The target was a TetR family transcriptional regulator from Leucothrix.

Target sequence: MFSEYGYGGASMQLIADIAELPKSNIMYYFKSKKNLYQLILENMLNAWLKAADEFESSDDPKQAISAYVRAKMQFARDRPYGSTVWAKEIMSGAPLLEPSLSESFNQWTFERVAVLEKWKRDGKITISDPNAFLYLIWASTQHYADFKSQLMILNNNKEFTDAEFEAKTQALNQMILSSAGLTSTPP

Starting minibinder sequence: HKELRREIKELERLRKEYDKMYEAFLKVLLELFDKAEELEEEMEENGGSDDDEDELEELEEEIEEIAEMGMAELIEMLAAIARKQKKIEKMMQ

Here is the predicted structure of the unmutated complex.
Amino acid sequence: MFSEYGYGGASMQLIADIAELPKSNIMYYFKSKKNLYQLILENMLNAWLKAADEFESSDDPKQAISAYVRAKMQFARDRPYGSTVWAKEIMSGAPLLEPSLSESFNQWTFERVAVLEKWKRDGKITISDPNAFLYLIWASTQHYADFKSQLMILNNNKEFTDAEFEAKTQALNQMILSSAGLTSTPP
Amino acid sequence: HKELRREIKELERLRKEYDKMYEAFLKVLLELFDKAEELEEEMEENGGSDDDEDELEELEEEIEEIAEMGMAELIEMLAAIARKQKKIEKMMQ
Repeated sequence: MFSEYGYGGASMQLIADIAELPKSNIMYYFKSKKNLYQLILENMLNAWLKAADEFESSDDPKQAISAYVRAKMQFARDRPYGSTVWAKEIMSGAPLLEPSLSESFNQWTFERVAVLEKWKRDGKITISDPNAFLYLIWASTQHYADFKSQLMILNNNKEFTDAEFEAKTQALNQMILSSAGLTSTPP
Repeated sequence: HKELRREIKELERLRKEYDKMYEAFLKVLLELFDKAEELEEEMEENGGSDDDEDELEELEEEIEEIAEMGMAELIEMLAAIARKQKKIEKMMQ
């Protein structure tokens, strides 16, 4: 429920906050490349971090992991530009990533790893390395944004239709669930 | 019940349209900033012509226009989303 209405909400909150400012203050945000670039990075990370809210509230790893994978794939579909800006910054060694943002990312990651460790201890999933499992999810979902041109080349120079993208989402979700020892339900 | 599902689908459509506009807005602005920055660097290295100065001024004006128009569009779309969200919340009470 929350993920259906909330995972795009970070960009909407930013625009709403800016709209409350006088017009002259609004233009300061968009007259500086530095400010614009920071806004792009912050908004993309915050959107991604919210996508895993099910990890905190769910007793069902299969449902929580599936919801996370689907939300990440939806972001790759809907926010490919923000994803590629983030990826390029990271590949450059993250010289412009603010310390407060990296601290939030570290804390979020630690908390999700703790949830995965608990599920592993409870026998609900079978993964060897919770960090590597998260990295698999990130790499495989963000590929659909960060490597979109390559995927288009392999798809007759066309973007995926909604049906094609849903098929890729289902396939990826099944592979990720299987890697965690979870039984897959056919679509 | 049928009307609730229809309204939820419309909210989803509005959110996707917002995401598309948001992404396009940021991309165009960053590309214009990159172009202006490259021109400034060339002018510093090689001496700027009157044509170079005019081009830089035009880029800066375009950035301002896009920022103002894009923000106005996003604000209007956000208002539509907020109204739809409130309607759905009332229907769920």

All structures and binding effects described here, however plausible, were computed rather than measured.

## Candidate 1

Y22D+L30K replaced binder Y22, which touched target S11 and R79 and hydrogen-bonded to N43, and binder L30, which lay against target K33 and L36. The pair was predicted to be severely damaging relative to the starting design, the first incumbent. No reliable binding pose emerged, possibly because charged groups were costly to bury at these sites.

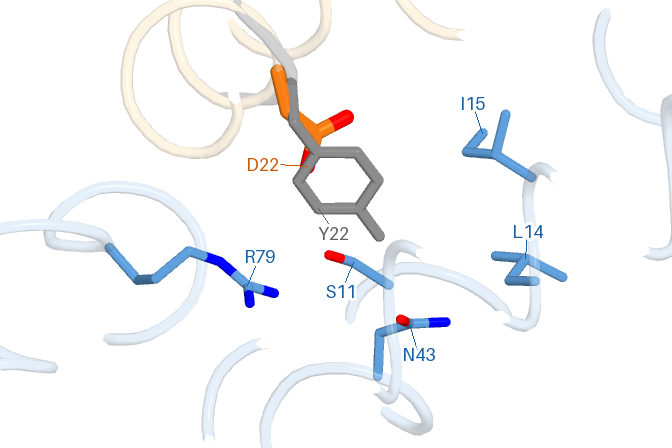
Y22D overlaid on the incumbent's pose, with the old side chain gray, the new one orange, and target S11, N43 and R79 blue. The close-ups each come from a single predicted structure, whose polar contacts are dashed; only those that persist from model to model count as bonds in the text.

## Candidate 2

In R15I+F33H, binder R15 had touched target Y5 and M12 and hydrogen-bonded to the Y5 backbone, while binder F33 had covered target F30 through K33 and L36. The modelled interface deteriorated sharply. Binder I15 found no steady partner, and binder E64 left target M27. The histidine hydrogen-bonded to the target F30 backbone but no longer reached L36. Lost packing may have contributed, though neither replacement could be singled out.

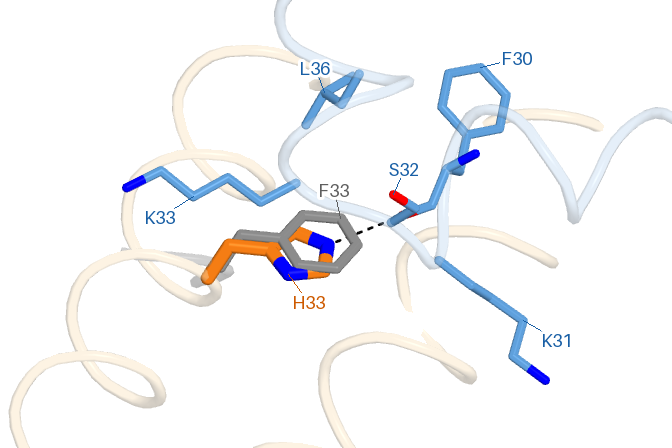
F33H beside target F30, K31, S32, K33 and L36.

## Candidate 3

E23L+F25V+L29I altered binder E23, which touched target R79 and Y81 and hydrogen-bonded to the backbone of Y81 and G82, along with binder F25 and L29, both resting on target F30. This was computed to be highly unfavorable, and the binder could not be placed with confidence. Leucine's side chain cannot form hydrogen bonds, and the β-branched residues may have fitted the target's aromatic ring poorly.

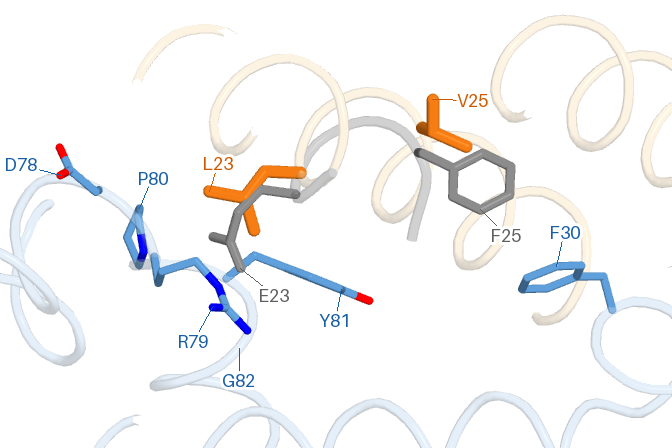
E23L+F25V overlaid on the incumbent's pose, near target F30, R79, Y81 and G82.

## Candidate 4

D19K+L26V+F33W changed binder D19, next to the like-charged target D78; binder L26, against target I40; and binder F33, over target F30 through K33 and L36. The combination was predicted to be very damaging and gave no dependable pose. Any benefit from reversing the charge may have been outweighed by valine's shorter reach or tryptophan's bulk.

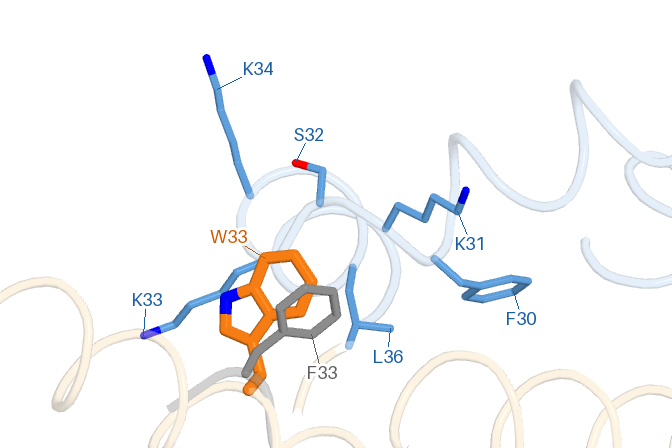
F33W overlaid on the incumbent's pose, near target F30, K33 and L36.

## Candidate 5

R15I+E23D replaced the binder arginine at target Y5 and M12 and shortened the glutamate at target R79, Y81 and G82. The modelled interface improved, making this the incumbent. Binder I15 touched target Y7 and M12, and binder D23 preserved the glutamate's contacts, including its backbone hydrogen bonds. Binder K16 and K20 now reached target D78, with K16 also meeting target Q74. The shorter acid may have let the first helix sit closer, although it was never tested alone.

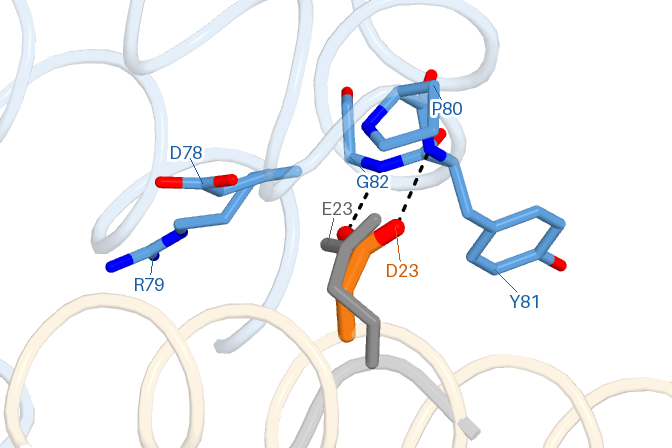
E23D beside target R79, Y81 and G82.

## Candidate 6

Before K16Y+L30R+I75V, binder K16 touched target Q74 and D78, binder L30 sat among target K33, L36, I40 and Y81, and binder I75 met target A19. The set was computed to be strongly unfavorable against the new incumbent, with no trustworthy pose. One plausible cause was the arginine, which brought positive charge into a largely hydrophobic site bordered by a target lysine.

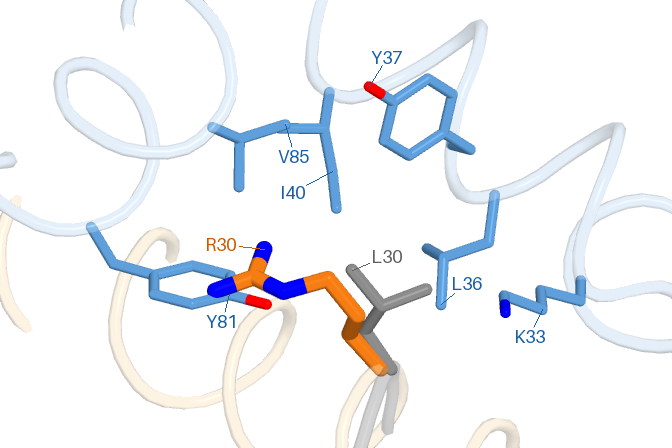
L30R overlaid on the incumbent's pose, among target K33, L36, I40 and Y81.

## Candidate 7

D23N+A67V+I81V involved binder D23, held by the backbone of target Y81 and G82; binder A67, against target M27 and F30; and binder I81, which only grazed target M12. The modelled interface deteriorated greatly. Binder N23 gave up the backbone bonds and hydrogen-bonded to target N43, while binder K16 lost target Q74 and D78. Binder V67 kept alanine's partners, and V81 reached target F2. Removing the carboxylate probably loosened an anchor of the first helix, though the valines could also have mattered.

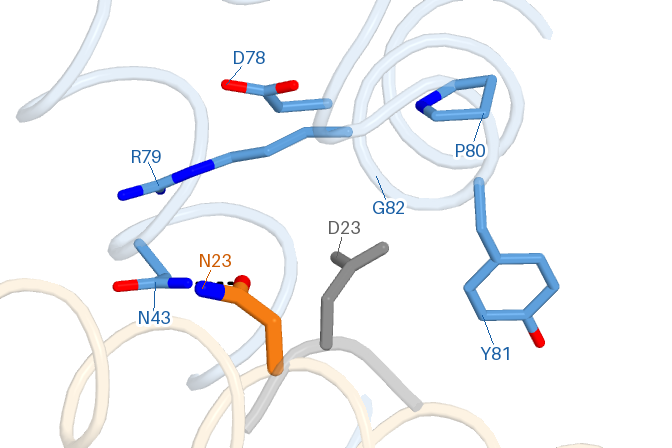
D23N with target N43, R79, Y81 and G82.

## Candidate 8

D19S+L29R exchanged binder D19, which touched target R79 near the acidic D78, and binder L29, which leaned on target F30. These replacements were predicted to be heavily damaging, and the binder's position became uncertain. Arginine may have been a poor substitute for leucine against a nonpolar ring, but serine's share of the effect was unknown.

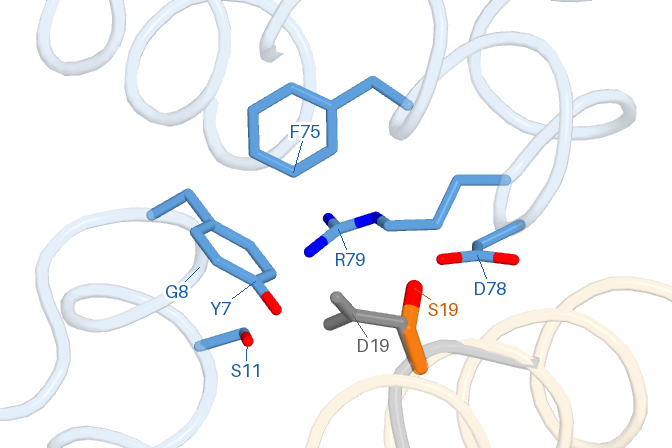
D19S overlaid on the incumbent's pose, near target D78 and R79.

## Candidate 9

In K20R+L30M, binder K20 had rested on target D78, and binder L30 on target K33, L36, I40 and Y81. The pair was computed to be favorable and was carried forward. Binder R20 stayed on target D78, while binder M30 traded target I40 for Y37. Binder L26 gained target Y81, although binder E68 lost its salt bridge to target K23. Both replacements preserved the local chemistry, and flexible methionine may have fitted the hydrophobic site more closely.

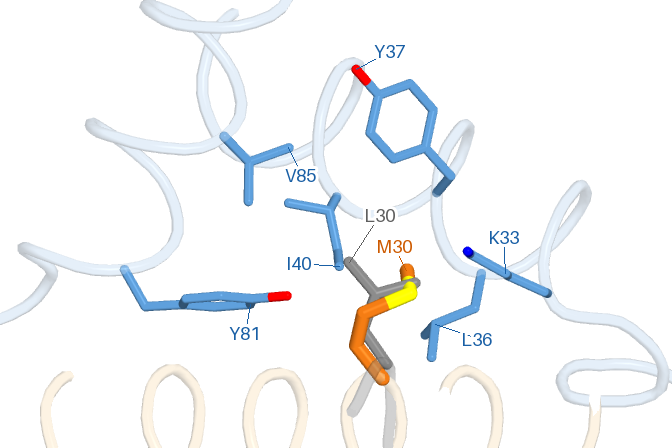
L30M among target K33, L36, Y37, I40 and Y81.

## Candidate 10

L78M+I81V lay on the binder's second helix, where L78 touched target M12 and I15, and I81 touched target M12. The changes were predicted to be tolerated with no clear gain, so the incumbent stayed. Both new residues retained those partners, binder M78 added target A16, and binder I15 picked up target Y7. This patch seemed to accept nonpolar side chains of differing shapes.

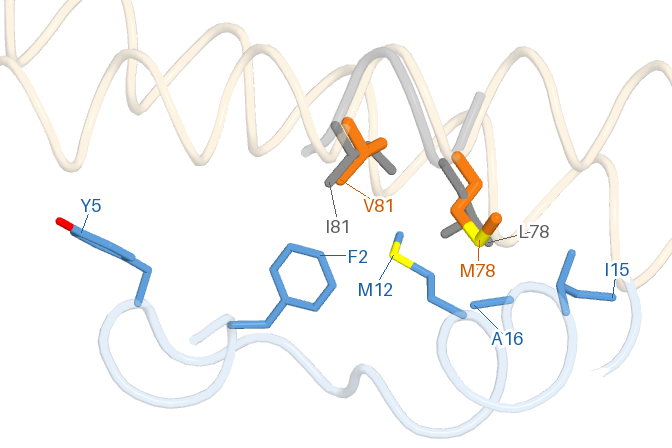
L78M+I81V near target M12, I15 and A16.

## Candidate 11

F33Y+L78V added a hydroxyl to binder F33, then against target K31, S32, K33 and L36, and shortened binder L78 at target M12 and I15. The modelled interface held roughly level, and neither replacement was kept. Binder Y33 hydrogen-bonded to the backbone of target F30 and S32 but left K31, while the valine retained leucine's partners. The new hydrogen bonds may only have repaid the cost of displacing water.

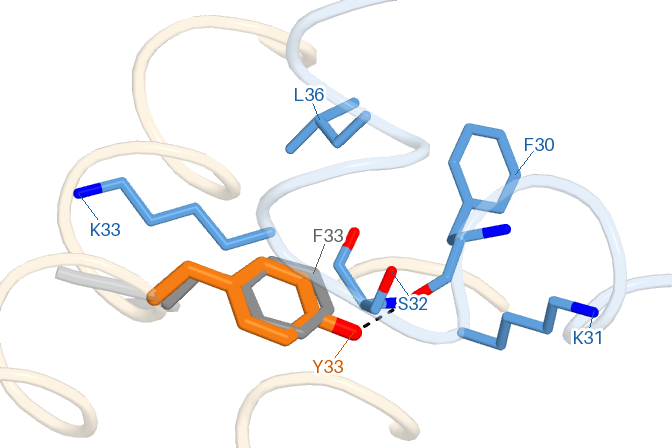
F33Y beside target F30, S32, K33 and L36.

## Candidate 12

F33H+D34N+E60F changed binder F33, on target K31 through K33 and L36; binder D34, salt-bridged to target K33; and binder E60, which had no consistent target partner. The result was computed to be markedly unfavorable, and no convincing pose was found. Neutralizing the salt-bridging aspartate was a possible cause, but the three effects could not be separated.

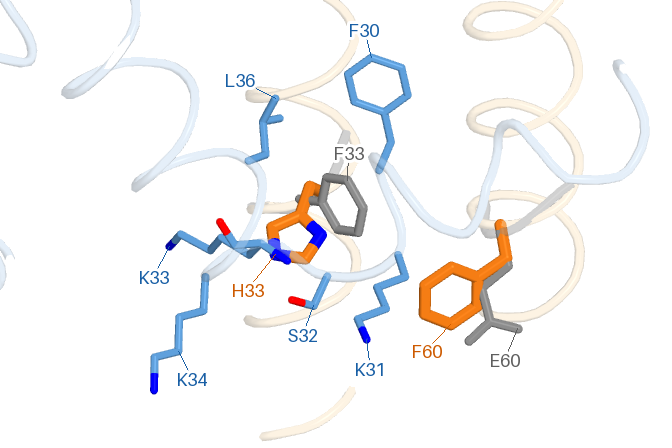
F33H+E60F overlaid on the incumbent's pose, with target F30, K31 and K33.

## Candidate 13

Y22W+D23Q+M71F enlarged three binder residues. Y22 had touched target S11, I15, N43 and R79; D23 had bonded to the backbone of target Y81 and G82; and M71 had nestled among target I15, I18, I26 and F30. The modelled interface deteriorated substantially. Binder W22 gained target L39 and a hydrogen bond to N43 but lost R79, and binder F71 added target A19. Binder Q23 kept the bond to target G82 but lost Y81, and binder R20 left target D78. The added packing apparently could not offset a disturbed polar anchor.

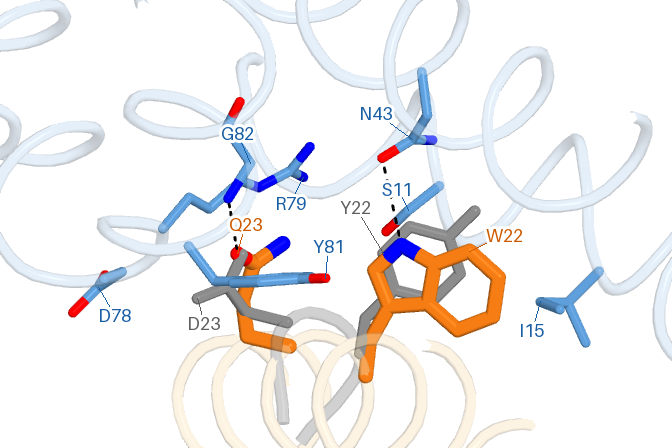
Y22W+D23Q with target N43, R79, Y81 and G82.

## Candidate 14

D23R+L29A reversed the charge of binder D23, at the backbone of target Y81 and G82, and trimmed binder L29, at target F30. This was predicted to be severely damaging, leaving no well-defined pose. Arginine cannot accept hydrogen bonds as aspartate does and may have repelled target R79, while alanine offered little surface for packing.

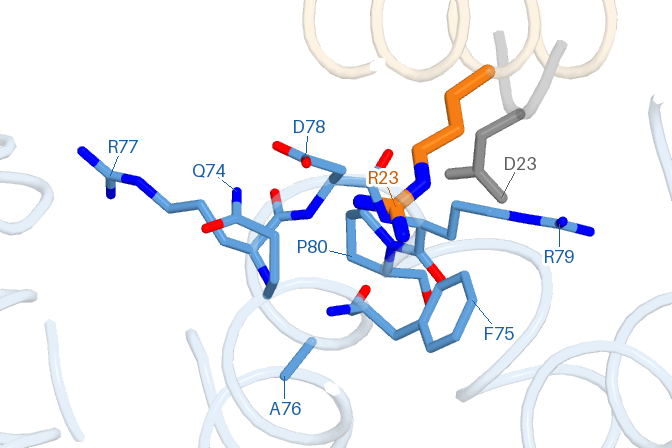
D23R overlaid on the incumbent's pose, near target R77, D78 and R79.

## Candidate 15

K16S+D19N+F33H replaced binder K16, on target Q74 and D78; binder D19, on target R79 and close to D78; and binder F33, on target K31 through K33 and L36. The trio was predicted to be advantageous and entered the incumbent. Binder S16 hydrogen-bonded to target D78, and binder N19 touched target D78 and R79 without the former charge repulsion. Binder H33 bonded to the target F30 backbone and lost L36, while binder I15 shifted from target M12 to Y7. A better match to target D78 was the likelier explanation, since histidine had made the same contacts in the unfavorable candidate 2.

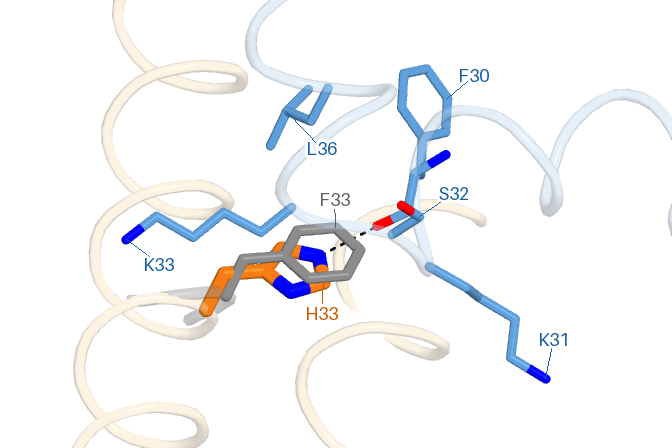
F33H with target F30, K31, S32 and K33.

## The resulting design

Candidate 15 was the best design overall, with predicted binding far better than that of the start. It carried R15I+K16S+D19N+K20R+E23D+L30M+F33H.

Final sequence: HKELRREIKELERLISEYNRMYDAFLKVLMELHDKAEELEEEMEENGGSDDDEDELEELEEEIEEIAEMGMAELIEMLAAIARKQKKIEKMMQ

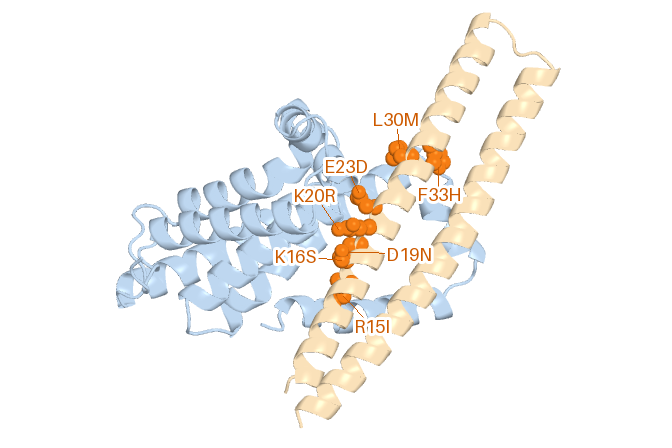
The final complex, with the target pale blue, the binder pale orange and side chains that differ from the start as orange spheres.

## What the predictions favored

Replacements always came in groups, so preferences at single positions remained inferences. The clearest was for an acid at binder position 23, hydrogen-bonded to the backbone of target Y81 and G82. Every candidate with leucine, asparagine, glutamine or arginine there fared much worse. Around target D78, the predictions favored binder S16 as a hydrogen-bond donor, a neutral N19, and R20, which formed a salt bridge to it in the final model.

Nonpolar binder side chains carried much of the remaining interface: F25, L29, A67 and M71 around target F30, L26 at target I40 and Y81, and M30 at target L36, Y37 and Y81. Binder Y22 lay against target N43 and R79, and the binder acids D34 and E37 paired with target K33. There was some freedom at binder position 33, which accommodated phenylalanine, tyrosine or, in one combination, histidine, and at 78, which accepted leucine, methionine or valine. The predictions argued against losing the binder's acid at 23, putting positive charge at 29 or 30, shrinking the side chains at 25, 26 or 29, or exchanging Y22 for aspartate or tryptophan.